The target was a SnoaL-like domain-containing protein from Actinomycetes. Its site combined a helical surface rich in arginine and histidine, strands bearing hydrophobic and small polar side chains, and charged loops.

Target sequence: MSSAHLTPATDLAGYLTRYAEEITFGDEEPGTVMDRYHTPDYELVNDGILLDRQRLLDHVHSGRRRAAAVRVEVDEALVSGDRVAARYRLTASMRRGNVISTEIHMFGRLADDGRLRRATQLTRTIPASDGGATGP

Starting sequence of the 69-residue minibinder: ESVIDKFTDEEFDAAFEFFKKNGFSEESVKEFLKLIQPRLGIKTEEELDKAAKELYEDLRTAYPHLRFL

In silico complex, binder last:
């Protein structure tokens, strides 16, 4: 498999899984990873809060320090023209033991080169309810 | 440097437990910051409000692996 530089346009689900792993656990500079998949003027609106490139980079620093593992499960991914939409779940295992799962609904806009230029997302933390006993 | 980057690992764990008990809101984030306020060099109520809003937004919008709720 030789798709070394997939884009959100060509493989949206692949982008979601690869970006999470590369940005959190990779050895590359965070800005290089971000620019591989996003335009330099990328902006994310997450739960109504605007994040520019620098604020996103600051979050990467904190995540790399604290996360032990990240898993992304893409439930739906759609690309139509310059528009994308996805529904996915991200589970993070923290180095100090906590496990956090989040459901994410994302809509975005692509640049002509296939990178993501804008995204809006809503998130919800998934309750940790799987440890209880259940009867038949 | 963001407020959450200034946390020790112990403070981060304490924040997680605090928000489990007290809920996650701008108000509860402010209450937590009061517990470590002197170490962070926050001296006025205005500075505390600004830091709490910034931290709340950062925790709300950071990668999901940093979310406490």
């Amino acid at each position: 498999m030789s798709s070394a530089h997939l884009t959100p346009a060509t493989d949206l689900a692949g982008y979601l899984t690869r970006y999470a792993e590369e940005i959190t656990f990779g050895d590359e500079e965070p800005g290089t990873v971000m620019d591989r998949y996003h335009t330099p003027d990328y902006e994310l609106v997450n739960d109504g809060i605007l994040l520019d490139r620098q604020r996103l980079l600051d979050h990467v620093h904190s995540g790399r320090r604290r996360a032990a593992a990240v898993r992304v499960e893409v439930d739906e991914a759609l690309v139509s023209g310059d528009r994308v939409a996805a529904r996915y779940r991200l589970t993070a295992s923290m180095r100090r033991g906590n496990v956090i799962s989040t459901e994410i609904h994302m809509f975005g806009r692509l640049a002509d080169d296939g990178r993501l230029r804008r995204a809006t997302q809503l998130t919800r933390t998934i309750p940790a309810s799987d440890g209880g006993a259940t009867g038949p | 440097e963001s407020v959450i980057d200034k946390f020790t690992d112990e403070e981060f764990d304490a924040a997680f437990e605090f928000f489990k008990k007290n809920g996650f809101s701008e108000e509860s984030v402010k209450e937590f910051l009061k517990l470590i306020q002197p170490r962070l060099g926050i001296k006025t109520e205005e500075e505390l409000d600004k830091a709490a809003k910034e931290l709340y937004e950062d925790l709300r919008t950071a990668y999901p692996h940093l979310r406490f709720l």

None of these binders was made or assayed, so all structures and outcomes are computational predictions. In the starting model, the binder's N-terminal loop and helix 1 lay against target R65, R66 and R96. Helix 3 met target D47, I49, R55 and H59, while helix 4 reached the strands around target T102 and T123. Each trial introduced binder mutations into the running best, initially the starting design, and was ranked against it.

Trial 1 combined D5Y with A62N and ranked worse. Binder D5, in the N-terminal loop, had only grazed target D58, H61, S62 and R65, and A62 in helix 3 had no consistent partner. The variant could not be placed reliably on the target, and these sparse contacts did not explain the decline.

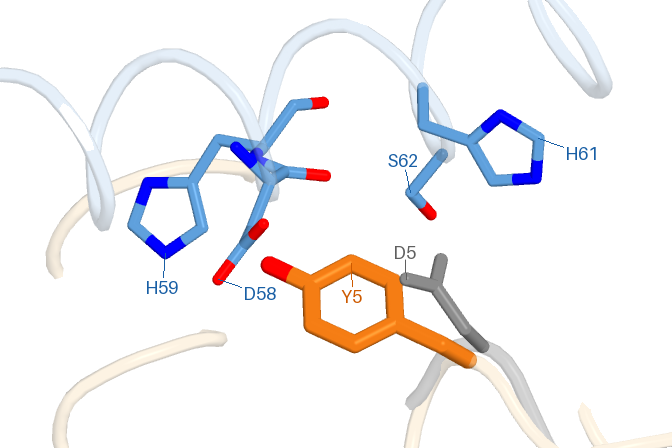
D5Y overlaid on the earlier pose, with the old side chain in gray, the new one in orange, and target D58, H59, H61 and S62 in blue. Only one of the repeated predictions is pictured each time, with dashes for its possible hydrogen bonds; the text counts only contacts that most of the models share.

In trial 2, D13Y and E57W together ranked worse. Binder D13 in helix 1 had formed a salt bridge with target R96, while E57 in helix 3 had paired with target R55 and rested against I49. No dependable binding mode emerged, plausibly because neutral aromatic rings could not replace the charge pairing, although neither mutation was tested alone.

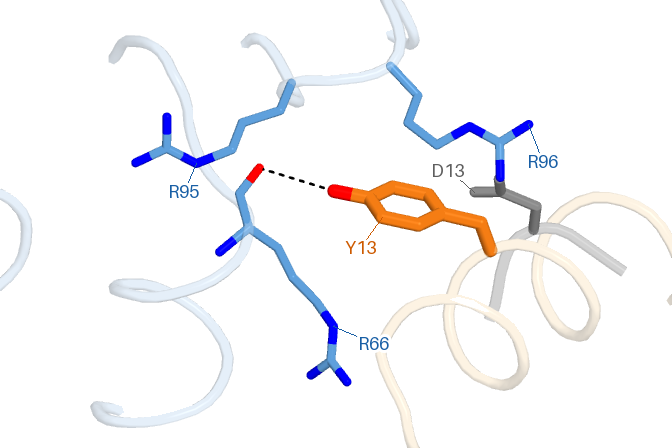
D13Y beside target R66, R95 and R96.

D5A, the only mutation in trial 3, ranked worse and left the binder's placement uncertain. The light contacts of binder D5 offered no direct explanation. The aspartate may have helped shape its loop, or its charge may have suited the nearby target arginines, roles that neither alanine nor tyrosine would be expected to fill.

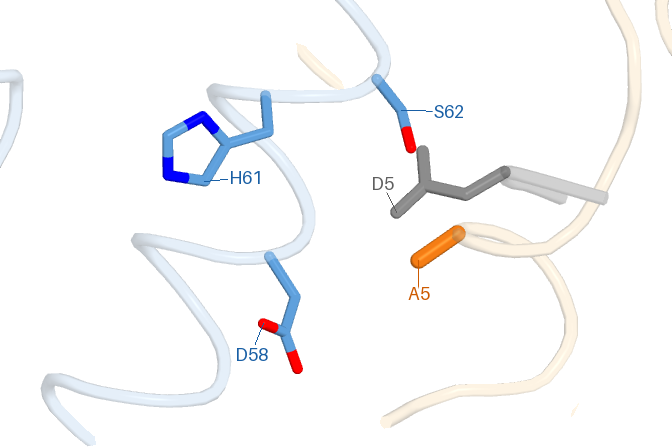
D5A with target D58, H61 and S62.

Trial 4 paired F7K with P64I, and the variant ranked worse. The loop backbone at binder F7 had hydrogen-bonded to target R65 and R66, and P64 in helix 4 had nestled against target L90, T102 and I104. The new complex was poorly defined. Lysine may have been repelled by the arginines, or removing proline may have altered the start of helix 4.

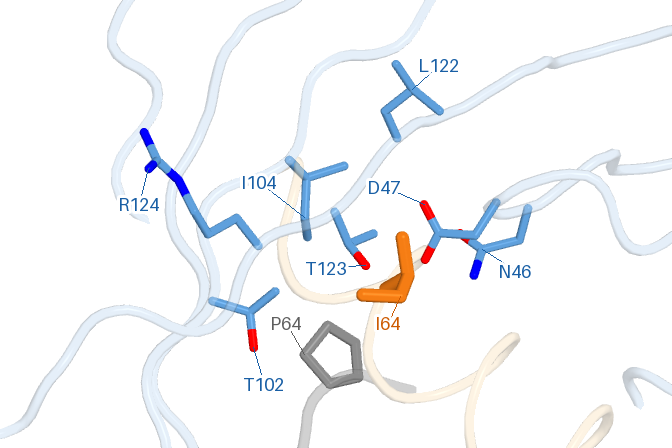
P64I overlaid on the earlier pose, near target N46, D47, T102, I104 and T123.

With D5Y and E10D, trial 5 ranked worse. Binder E10 in helix 1 had made only glancing contact with target R96, and the variant gave no trustworthy arrangement to inspect. Losing D5 could have sufficed, as the alanine variant suggested, so the effect of shortening E10 remained unresolved.

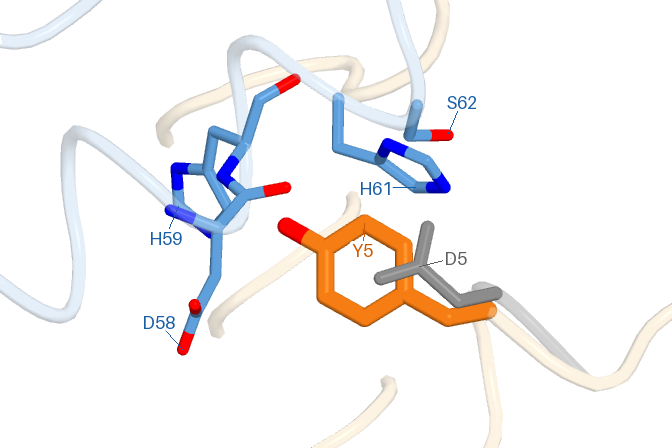
D5Y superimposed on the earlier pose, with target D58, H59, H61 and S62.

Trial 6 introduced F12E, which ranked worse. Binder F12 in helix 1 had lain against target R66 and M94, and without it the binder had no well-defined position. Although glutamate can pair with arginine, this spot probably needed a broad nonpolar surface against the methionine and the long arginine side chain.

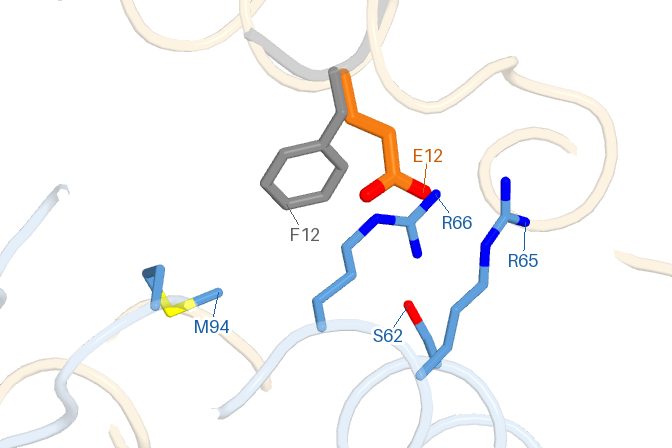
F12E overlaid on the earlier pose, among target S62, R65, R66 and M94.

Trial 7 introduced F7L, which ranked far better and was carried forward. Binder L7 kept the backbone hydrogen bonds to target R65 and R66, but the binder shifted. Its S2, I4 and E57 gained packing against target D58, S62 and R55, respectively. Binder D9 and F16 lost packing against target R96 and I100, and binder R60 lost a backbone hydrogen bond to target N46. The smaller side chain probably helped indirectly, by letting the loop settle differently along the target helix.

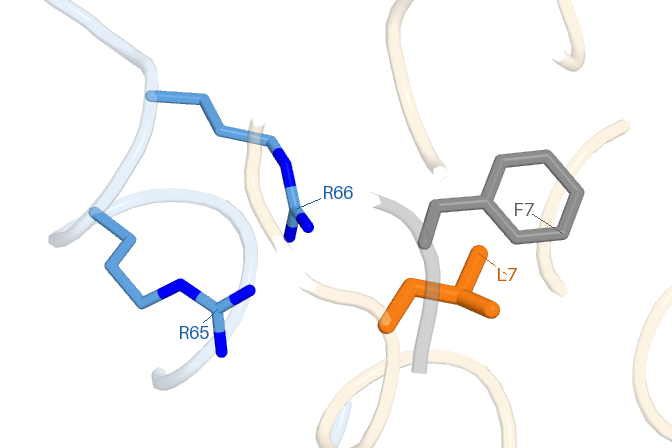
F7L next to target R65 and R66.

The combination of F12P and Y63R in trial 8 ranked far worse. In the running best, binder F12 leaned on target R66, while the binder loop residue Y63 hydrogen-bonded to target S62 and touched M94. No reliable complex was predicted for the variant. Proline could have distorted helix 1, and arginine added positive charge near an already basic surface, so either mutation might have been responsible.

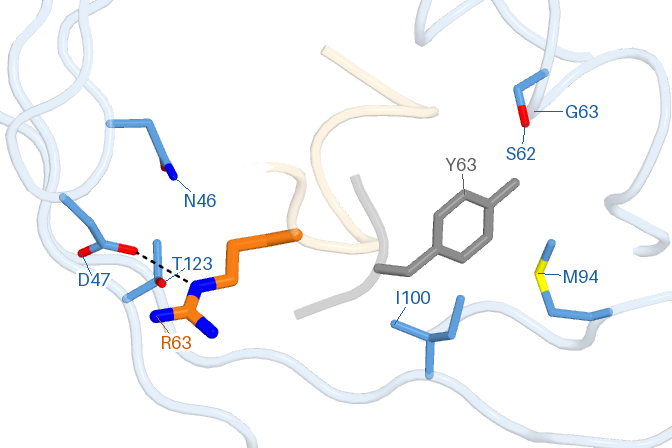
Y63R with target residues including D47, S62, M94 and I100.

Trial 9, comprising E54N and T61Y in helix 3, ranked worse. Binder N54 made a backbone hydrogen bond to target R55, which E54 had only brushed. Binder T61 had contacted target N46 and I49, whereas tyrosine spread across L44, N46, L51, L56 and H59. Binder D9 gained a salt bridge to target R66, but A62 lost contact with target H59 and Y63 lost its hydrogen bond to target S62. The bulky ring may have gained its contacts at its neighbors' expense.

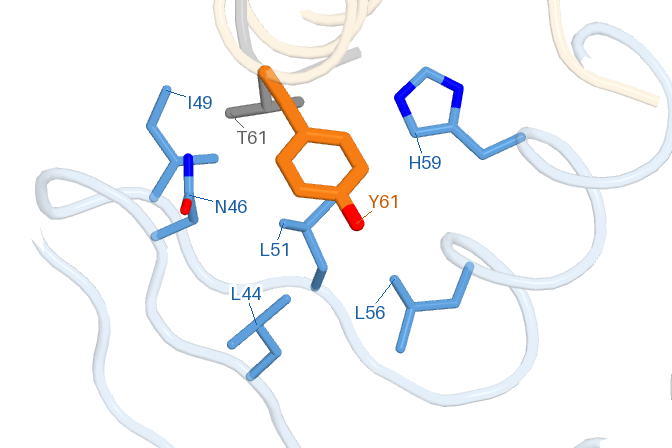
T61Y among target L44, N46, I49, L51, L56 and H59.

T61S and F68Y ranked worse in trial 10. Binder S61 hydrogen-bonded to target N46 through both backbone and side chain but gave up threonine's packing against N46 and I49. In helix 4, Y68 met target T125 as phenylalanine had. Binder R60 gained packing against target I49, while E57 and P64 lost theirs against target R55 and I100. Together with the tyrosine variant, this suggested that threonine's size suited position 61, though both trials included another mutation.

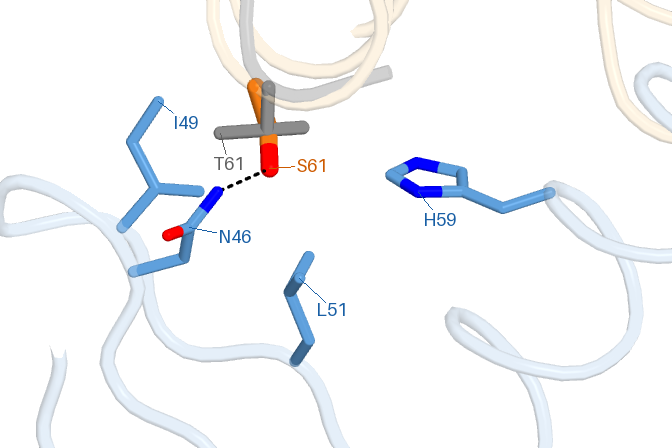
T61S facing target N46, I49, L51 and H59.

Trial 11 made the single mutation S2M and ranked far worse. Binder S2, near the N-terminus, had sat against target D58, and the methionine variant could not be positioned with confidence. A small hydroxyl-bearing side chain probably suited this acidic neighbor better than a long nonpolar one.

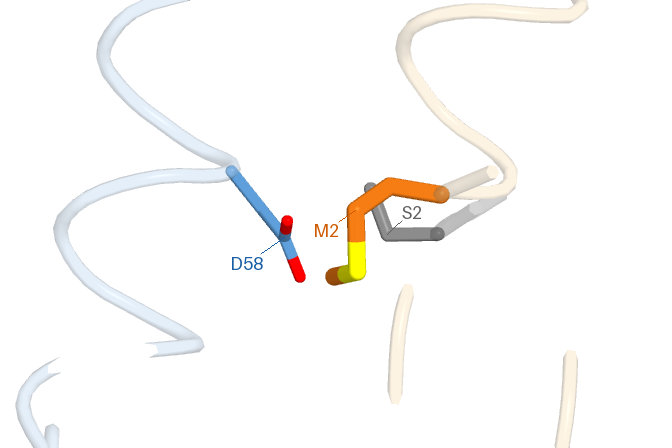
S2M beside target D58.

In trial 12, the variant carrying I4R and A62K ranked far worse. Binder I4 in the N-terminal loop had contacted target S62, and A62 had contacted target H59. The prediction was too uncertain to assign new contacts. Both mutations put long, positive side chains in place of nonpolar ones, which may have caused crowding or repulsion along the target's arginine-rich helical surface.

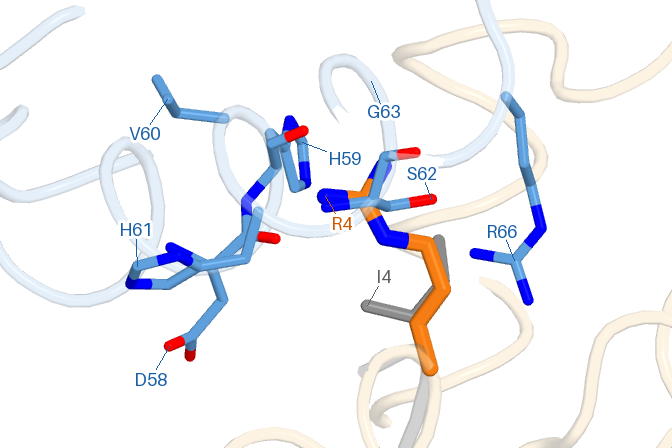
I4R overlaid on the earlier pose, near target D58, H59, S62 and R66.

In trial 13, the variant carrying I4F and F68D ranked far better and became the running best. Binder F4 retained the contact with target S62 and extended to H59, whereas D68 only skimmed target T125. Binder D9 gained a salt bridge to target R66 and packing against R96. In exchange, S2 lost its packing against target D58, binder D5 approached that like-charged residue, and D5 and L7 lost backbone hydrogen bonds to target R65 and R66, respectively. An aromatic ring against histidine was a plausible source of the gain, but its effect could not be separated from that of F68D.

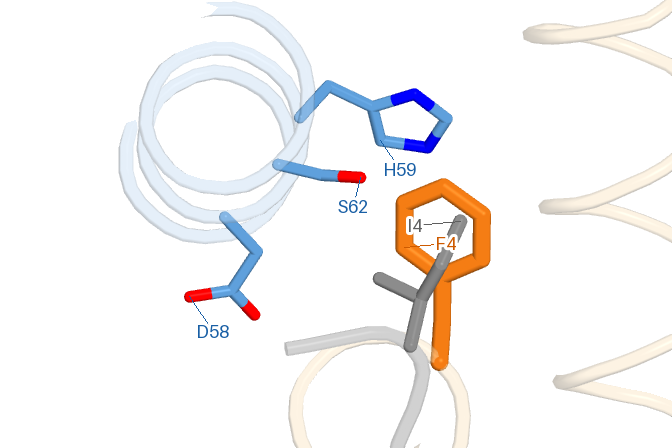
I4F with target D58, H59 and S62.

Trial 14 tested E57R alone, and it ranked far worse. Binder residue 57 still touched target I49, but its salt bridge to target R55 disappeared. Binder E54 exchanged its backbone hydrogen bond to R55 for a salt bridge, while binder R60 lost both its packing and its salt bridge with target D47. Reversing one charge thus appeared to disturb pairing along helix 3 beyond what E54 could offset.

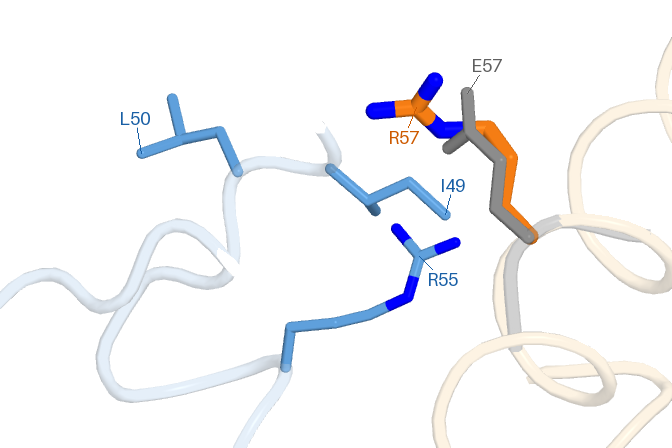
E57R near target I49, L50 and R55.

H65Q, in trial 15, ranked worse. Both histidine and glutamine at this helix 4 position contacted target I100, so the local contact did not explain the result. Elsewhere, binder R60 lost packing against target D47, and binder Y63 lost a hydrogen bond to target R66. The rigid ring may have helped hold this segment in place.

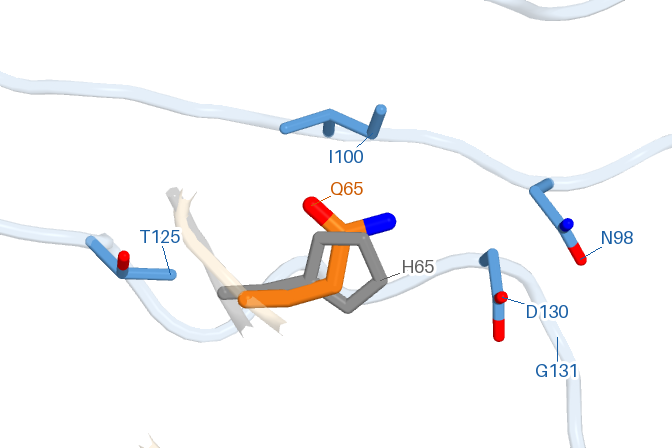
H65Q with target residues including N98, I100 and T125.

Trial 16 combined E10D and E54D, ranked better, and supplied the new running best. Both mutations shortened an acidic side chain without changing its charge. Binder D10 formed a salt bridge with target R96, which E10 had scarcely reached, while D54 kept the backbone hydrogen bond to target R55. The added bridge was a likely contributor, although E10D was never isolated and had ranked worse alongside D5Y in an earlier background.

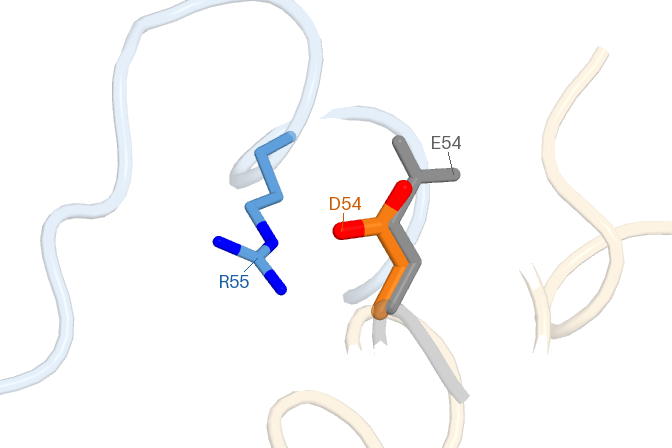
E54D beside target R55.

The best design overall carried I4F, F7L, E10D, E54D and F68D. It ranked far better than the start, and its interface was predicted with confidence.

Final sequence: ESVFDKLTDDEFDAAFEFFKKNGFSEESVKEFLKLIQPRLGIKTEEELDKAAKDLYEDLRTAYPHLRDL

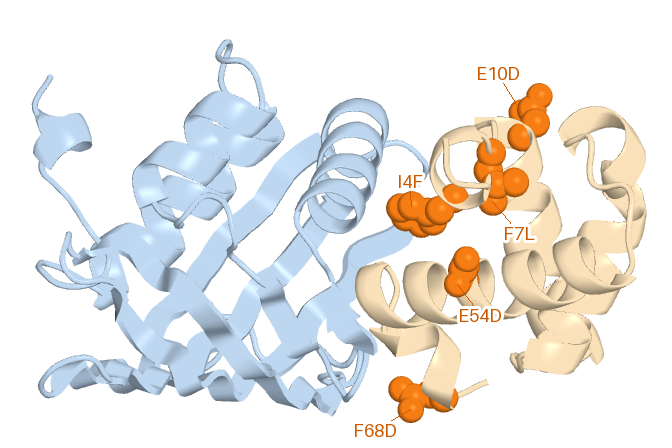
The final complex, with the target in pale blue, the binder in pale orange, and side chains that differ from the start as orange spheres.

The predictions favored a binder that met the target's arginines with acidic side chains: D9 against target R65 and R66, D10 and D13 against target R96, and E57 and D58 against target R55. Positive charge suited binder positions 60 and 67, where arginines paired with target D47. Aromatic residues supplied much of the modelled packing, with binder F4 on target H59 and S62, F12 on target R66, Y63 on target M94 and I100, and H65 on target I100. The preferred designs also had leucine at binder position 7 and kept compact side chains at S2, D5, T61 and P64.

The clearest changes to avoid, each disfavored on its own, were a charge reversal at binder E57, methionine at position 2, glutamate at 12, alanine at 5 and glutamine at 65. Paired mutations argued more tentatively against positive charge at binder positions 4, 7, 62 and 63, and against enlarging or trimming T61.